# Substitutions in a minibinder against a Ttg2 family protein

The target is a toluene tolerance protein of the Ttg2 family.

Target sequence: MQKIITGLFLLVMTFSAYSNEKVPAGLNSYVTNLVNEASSILNNGKVSERVKIAKARELMSQNLDFDWMAKYTLGRNGIKTLSGGQVQEFIKVYSKYVTKSYTDLIKDYKGKQPKIVGVRPLSSTDFMVAMNIISNKEQDPIKVEYLVREMKGNGKDVFKVSDIITEGVSLIGAQQDEFTDTLKNQGFEALIQKLASRS

Starting binder sequence: MEQVMYESDKVKVIYKEYDDGRKILFVYYDGEEYEVDLTKEDDEETRAIVRIVTRFMMRLDAMGGLTPEEAFRRLRRLLKLLDIRL

The predicted pose of the binder on its target:
Amino acid sequence: MQKIITGLFLLVMTFSAYSNEKVPAGLNSYVTNLVNEASSILNNGKVSERVKIAKARELMSQNLDFDWMAKYTLGRNGIKTLSGGQVQEFIKVYSKYVTKSYTDLIKDYKGKQPKIVGVRPLSSTDFMVAMNIISNKEQDPIKVEYLVREMKGNGKDVFKVSDIITEGVSLIGAQQDEFTDTLKNQGFEALIQKLASRS
Amino acid sequence: MEQVMYESDKVKVIYKEYDDGRKILFVYYDGEEYEVDLTKEDDEETRAIVRIVTRFMMRLDAMGGLTPEEAFRRLRRLLKLLDIRL
Repeated sequence: MQKIITGLFLLVMTFSAYSNEKVPAGLNSYVTNLVNEASSILNNGKVSERVKIAKARELMSQNLDFDWMAKYTLGRNGIKTLSGGQVQEFIKVYSKYVTKSYTDLIKDYKGKQPKIVGVRPLSSTDFMVAMNIISNKEQDPIKVEYLVREMKGNGKDVFKVSDIITEGVSLIGAQQDEFTDTLKNQGFEALIQKLASRS
Repeated sequence: MEQVMYESDKVKVIYKEYDDGRKILFVYYDGEEYEVDLTKEDDEETRAIVRIVTRFMMRLDAMGGLTPEEAFRRLRRLLKLLDIRL
């Protein structure tokens, strides 16, 4: 008498194509932990600003996707025309520059509370994380988006941050605009020295 | 020298270079003016900032519904992003 109900459970396991586009469970944990760690560093009243900056710089260096970001900022023509050795040299100089840049950016969020307001898949590996930076002193939150990329390796999910978008403007997009113009007009060594001087 | 980068009924963006070497980007929103001093930036950085700010102000113009205070607050946030990275 009860056997008919048992047979129907097996037919419900079919799922739609939407399951292939959903946010990985590991992404939510990664973003939550990153946001909590950044907030803890910035709002820790028990350590000096120098210690906060050092910890923030370490956090950024651990979480940024330098190889991908650097290659993006060189643009299609830069990747096509530069040697592999030049690209590797640029990645090295760029990683120091962008780590400092992100650290300098997040210092402005001291005393403010980051709050994730949404996560949207852009592809199977790319996710946009929308965040409001909230202050008791300001009525309007700062709206920021982070591009987070999933790295598939050794069967373990690893996530990296690849971009910051503020007011609809991409950080790596802005860098590409300047860097490709510098590369065209002044050449590779000038680009390297420009970034090194900012690091 | 002076170059009009964008102009509408509400929004105007004008880049000016002075004989003394100053470089100023004038941003006009709904009758109010904001000045961006680019004098210390090199030519490539200046061109990138001018392009980015121009496109940003075009977007605010299309969106509408902002006071000048709100528009310039958003512009200042954008300028922080550009200044730190550039």

All structures and binding effects described here are computed and await experimental confirmation.

## R85Q

Binder R85, in the terminal loop, has no stable target partner. Binding after R85Q is predicted to be essentially unchanged, so the starting sequence remains the working design. The glutamine rests against target L171 and hydrogen-bonds to Q175 and, through its backbone, Y97. These added contacts bring no evident benefit, perhaps because binder R74 loses its salt bridge to target E167.

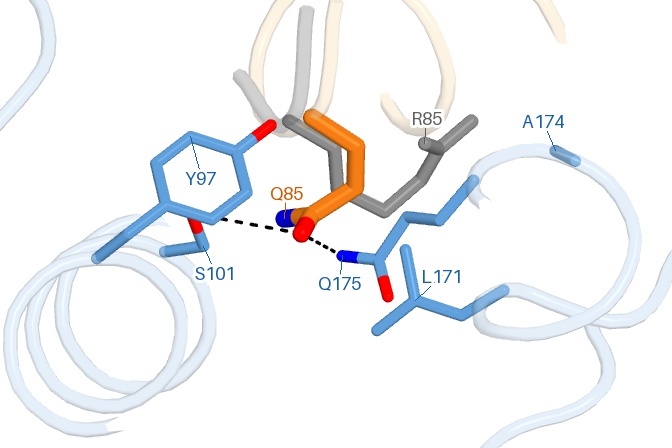
R85Q near target Y97, L171 and Q175, with the old side chain gray, the new one orange and target residues blue. In every panel, a dashed line is a polar contact in that particular model; the text goes by what most predictions agree on, which may be fewer bonds.

## E44N + R47T

In the binder's first helix, E44 lies against target D181, T182 and Q186, hydrogen-bonding to the last, while R47 forms a salt bridge with D181. The E44N + R47T variant is predicted to bind far worse and is set aside. No reliable bound arrangement emerges. Losing the positive charge opposite D181 is a plausible cause, but the two effects cannot be separated.

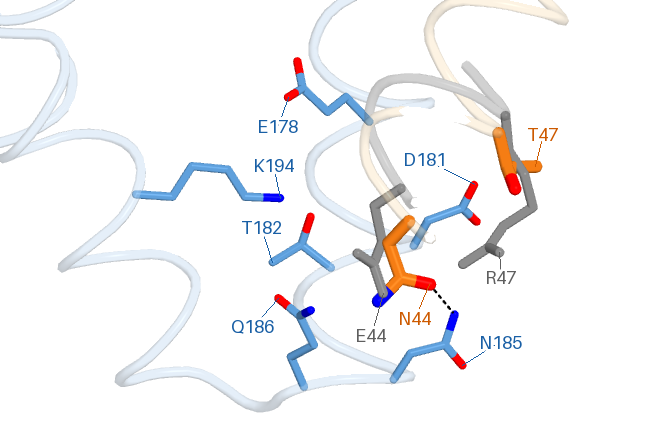
E44N + R47T beside target D181, T182 and Q186.

## E44S

Binder E44 bonds to target Q186 but also holds a carboxylate against acidic D181. If E44S is made, binding is expected to be far better, and this variant becomes the working design. Serine keeps the Q186 bond and the packing against D181 and T182, and adds a hydrogen bond to D181. A small, neutral hydroxyl probably suits this site better than another acid.

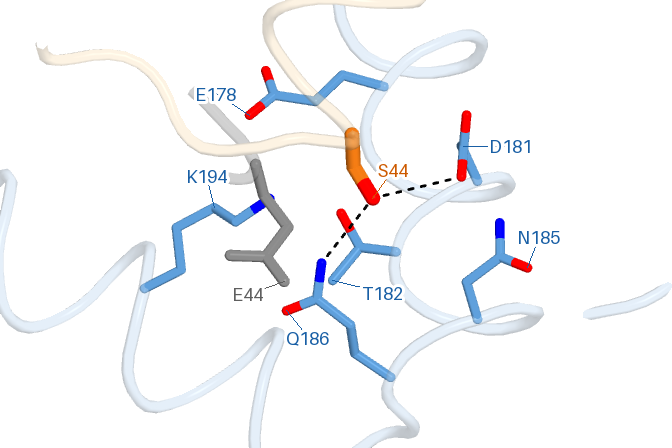
E44S with target D181, T182 and Q186.

## R47K + A48D

Binder R47 pairs with target D181, and its neighbour A48 sits against target D177 and E178. Predicted affinity following R47K + A48D turns out far lower, and neither substitution is kept. The variant cannot be placed on the target with confidence. Aspartate would likely be repelled by the adjacent acids, although the lysine may also contribute.

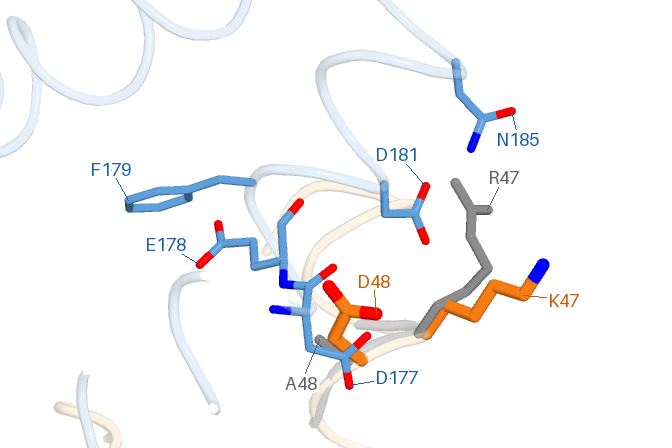
R47K + A48D laid onto the earlier design's pose, near target D177, E178 and D181.

## S44Y

Binder S44 hydrogen-bonds to target D181 and Q186. The modelled interaction of the S44Y variant loses much strength against the working design, so serine stays. Tyrosine touches target D181, N185 and Q186 but makes neither hydrogen bond, and binder A48 loses contact with target D177. The ring appears too bulky for the helix to sit closely.

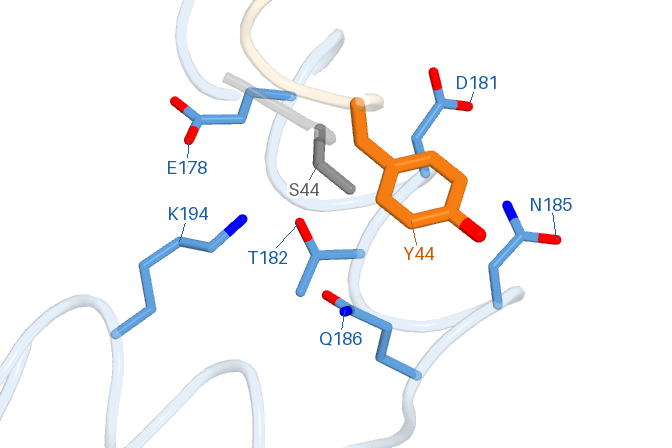
S44Y among target D181, N185 and Q186.

## R77V

R77, in the binder's second helix, forms a salt bridge with target E167. The computed verdict on R77V is a severely impaired binder, and arginine is retained. Valine contacts target I142 but cannot pair with E167, and the bridge from binder K80 to target D108 also disappears. New bridges from binder R73 and R74 to target E138 and D140, respectively, apparently fail to compensate.

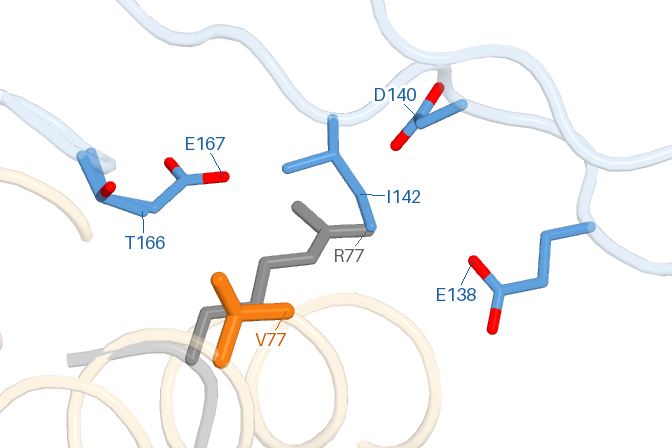
R77V near target D140, I142 and E167.

## R47K + R59M

Binder R47 bridges to target D181, while R59, further along the first helix, hydrogen-bonds to the backbone of target E167. Binding after R47K + R59M is predicted to be greatly reduced, and the pair is dropped. Lysine preserves the bridge, whereas methionine trades the backbone bond for contact with target F9. That lost bond may matter, or lysine may poorly imitate arginine's broader hydrogen-bonding group.

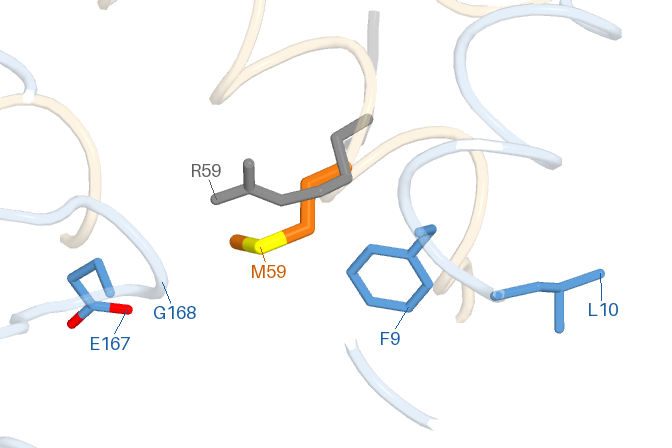
R59M with target F9, E167 and G168.

## R85I

Binder R85 still lacks a lasting target contact. The R85I variant is predicted to bind better and becomes the working design. Isoleucine lies against target L171, its backbone bonds to Y97 and Q175, and binder L86 gains contact with Q175. Glutamine reached the same partners without benefit, so the gain may reflect a better nonpolar match to L171.

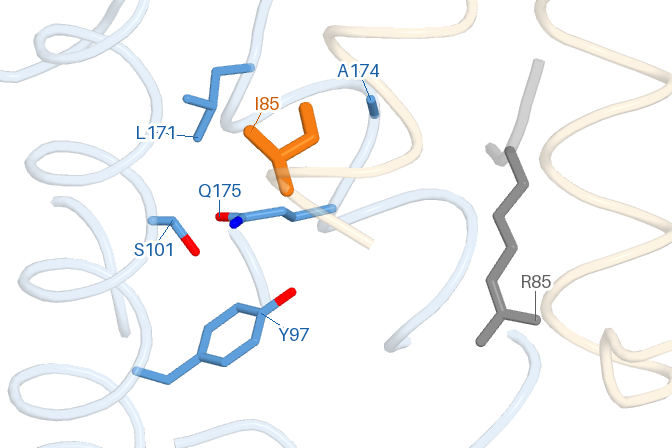
R85I near target Y97, L171 and Q175, with the old binder laid onto the new pose.

## F56W

F56, in the binder's first helix, leans on target E167. With F56W, binding is expected to be comparable, and phenylalanine stays. Tryptophan donates a hydrogen bond to the E167 backbone, which seems to be an even exchange for the earlier packing.

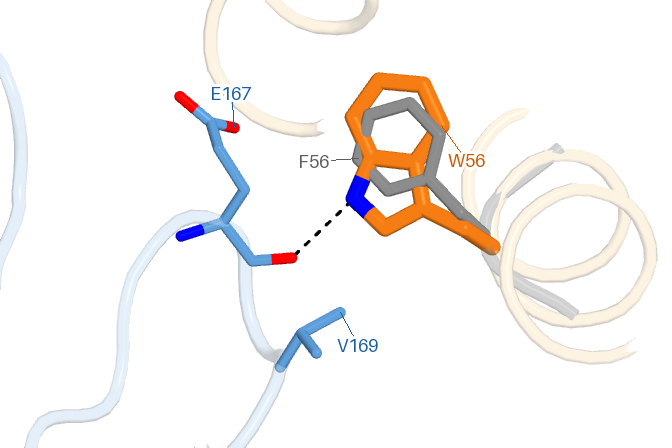
F56W beside target E167 and V169.

## L86I

The binder's terminal L86 touches target Q175 and E178 and bonds through its backbone to Y97. Computed affinity following L86I is about the same, so leucine is kept. Isoleucine has the same packing partners, while the backbone bond moves to target R198. The chain end appears to accommodate either isomer.

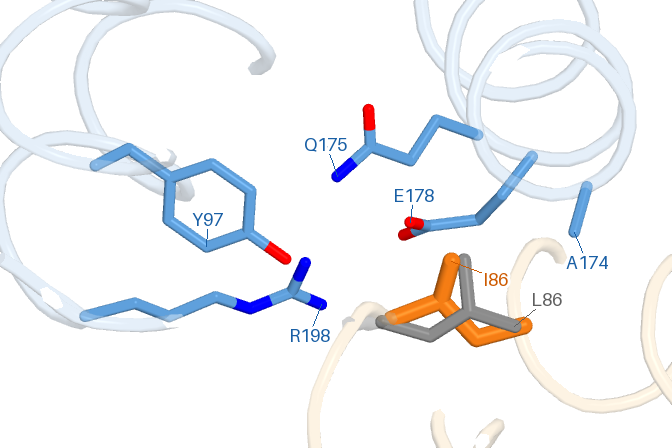
L86I among target Y97, Q175, E178 and R198.

## R47K + L82F

Binder R47 pairs with target D181, and L82, in the second helix, only grazes target A174. The modelled interaction of R47K + L82F is far weaker than that of the working design, which stands. Lysine keeps the bridge and phenylalanine remains marginal, but binder R51 loses its own bridge to D181, and binder I84 its backbone bond to target S101. R47K recurs in heavy losses, which casts suspicion on it, although the larger ring could also disturb the binder's packing.

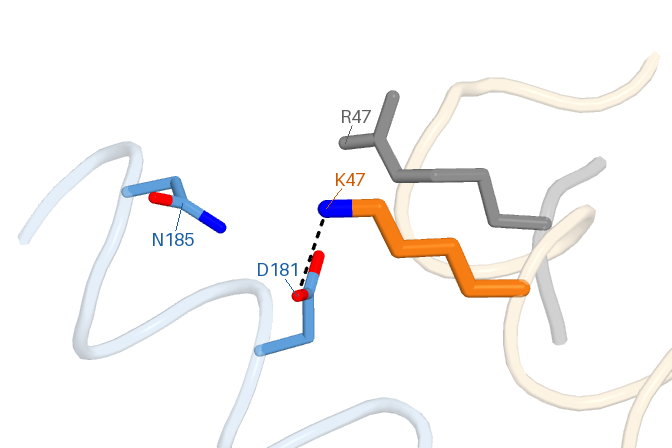
R47K opposite target D181 and N185.

## E45K

E45, in the binder's first helix, bridges to target R198 but presses against the like-charged E178. The prediction for E45K is an improved binder, which becomes the working design. Lysine keeps the E178 contact, and binder D42 takes over the bridge to R198. Relief of repulsion between the acids probably outweighs placing lysine near that arginine.

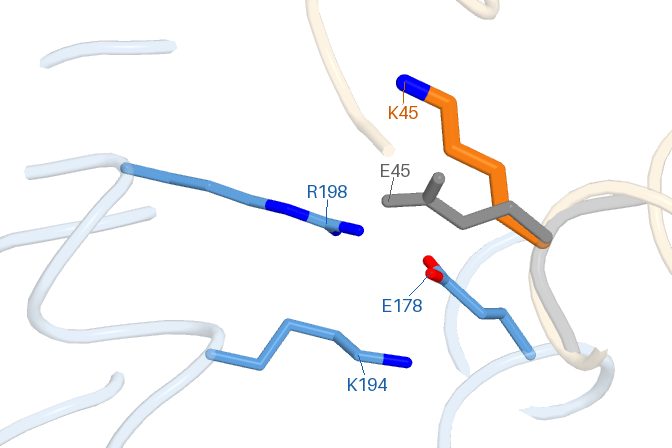
E45K near target E178, K194 and R198.

## D42W

Binder loop residue D42 now bridges to target K194 and R198, although it lies near acidic E178. Binding after D42W is predicted to be reduced, so aspartate remains. Tryptophan rests on K194 without either bridge, and binder S44 shifts its hydrogen bonds from target D181 and Q186 to T182 and K194. Charge pairing seems more valuable here than added surface.

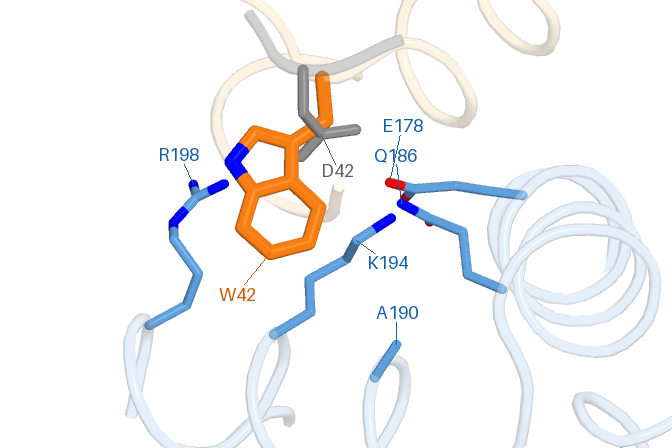
D42W with target E178, K194 and R198.

## L81F + I85E

L81, in the binder's second helix, contacts target L105, T166 and L171, while binder I85 touches L171 and bonds through its backbone to target Y97 and Q175. The L81F + I85E variant is predicted to bind better, and both substitutions enter the working design. Phenylalanine keeps leucine's partners and adds target I164 and V169, whereas E85 makes no persistent contact. Fuller coverage of this largely hydrophobic patch could explain the gain, but neither substitution is tested alone.

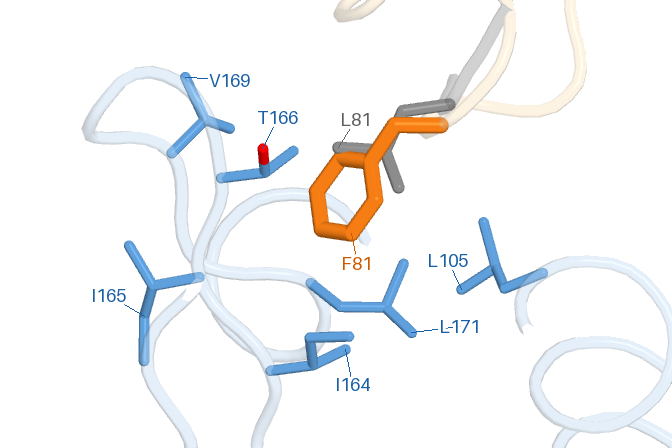
L81F among target L105, I164, T166, V169 and L171.

## R47Y + R74H

Binder R47 bridges to target D181, and R74, in the second helix, to target E167. If R47Y + R74H is made, binding is expected to be poorer, and the working design is unchanged. Tyrosine finds no stable partner, while histidine holds E167 by packing and a hydrogen bond. Binder R51 and R77 also lose their bridges to D181 and E167, suggesting weaker charge pairing along both helices.

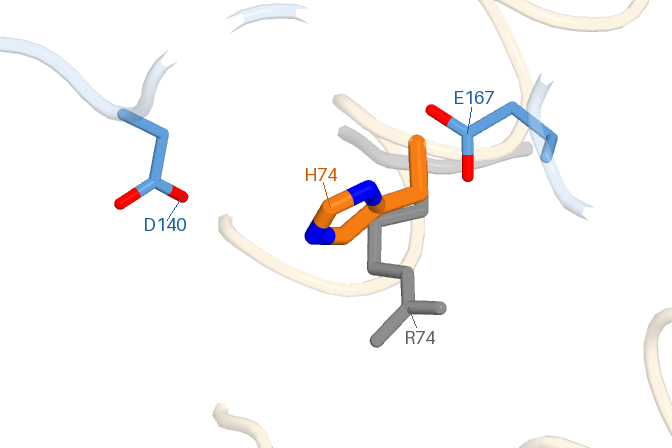
R74H beside target D140 and E167.

## I84K

Binder loop residue I84 has no consistent target contact in the working design. Predicted affinity following I84K turns out lower, and isoleucine is retained. Lysine gains a salt bridge to target D108, but binder K80 no longer packs against D108, nor binder F81 against target V169. The new bridge may come at the expense of its neighbours' fit.

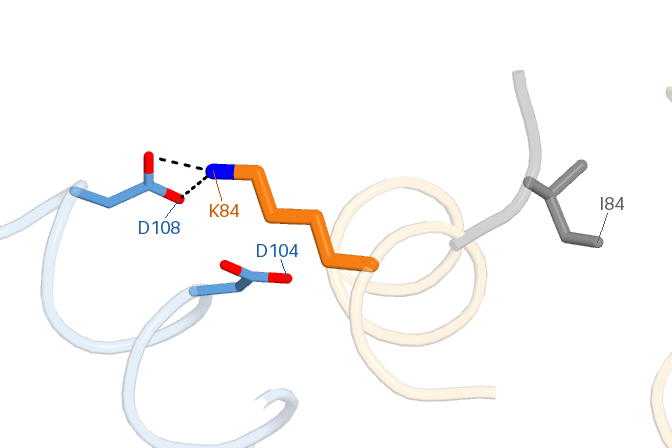
I84K near target D104 and D108, with the old binder laid onto the new pose.

## E44S + E45K + L81F + R85E

The best design overall differs from the start by these substitutions and is predicted to bind far better, with a confidently modelled interface.

Final binder sequence: MEQVMYESDKVKVIYKEYDDGRKILFVYYDGEEYEVDLTKEDDSKTRAIVRIVTRFMMRLDAMGGLTPEEAFRRLRRLLKFLDIEL

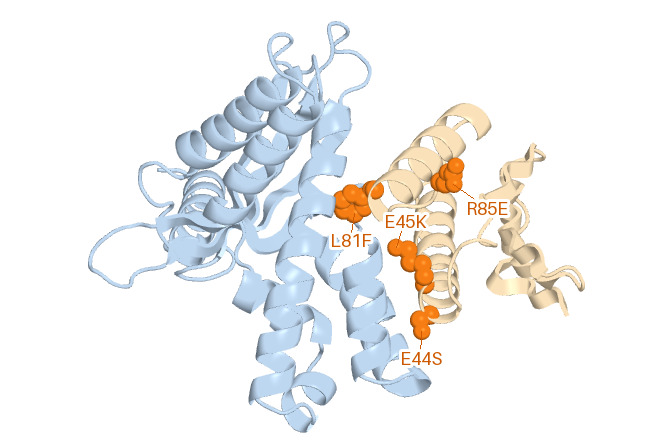
The final complex, with the target pale blue, the binder pale orange and side chains that differ from the start as orange spheres.

The predictions favor a binder that complements the target's acidic surfaces. Along the first helix, this means serine at 44, lysine at 45, alanine at 48 and arginines at 47 and 51, facing target D177, E178 and D181. Aspartate at binder position 42 pairs with target K194 and R198. Binder R59, R74 and R77 gather around target E167, while binder R73 and K80 pair with target D140 and D108.

Nonpolar packing comes from binder I52, L78 and F81 around target V169, with F81 extending to target L105, I164 and L171. Binder positions 56 and 86 tolerate the conservative substitutions tried, and position 85 need not touch the target.

The predictions disfavor an acid or a large ring at binder position 44, removal of the charge at 42 or 77, and lysine at 84. Replacing R47 or placing an acid at 48 also looks unfavorable, although that evidence comes only from paired substitutions.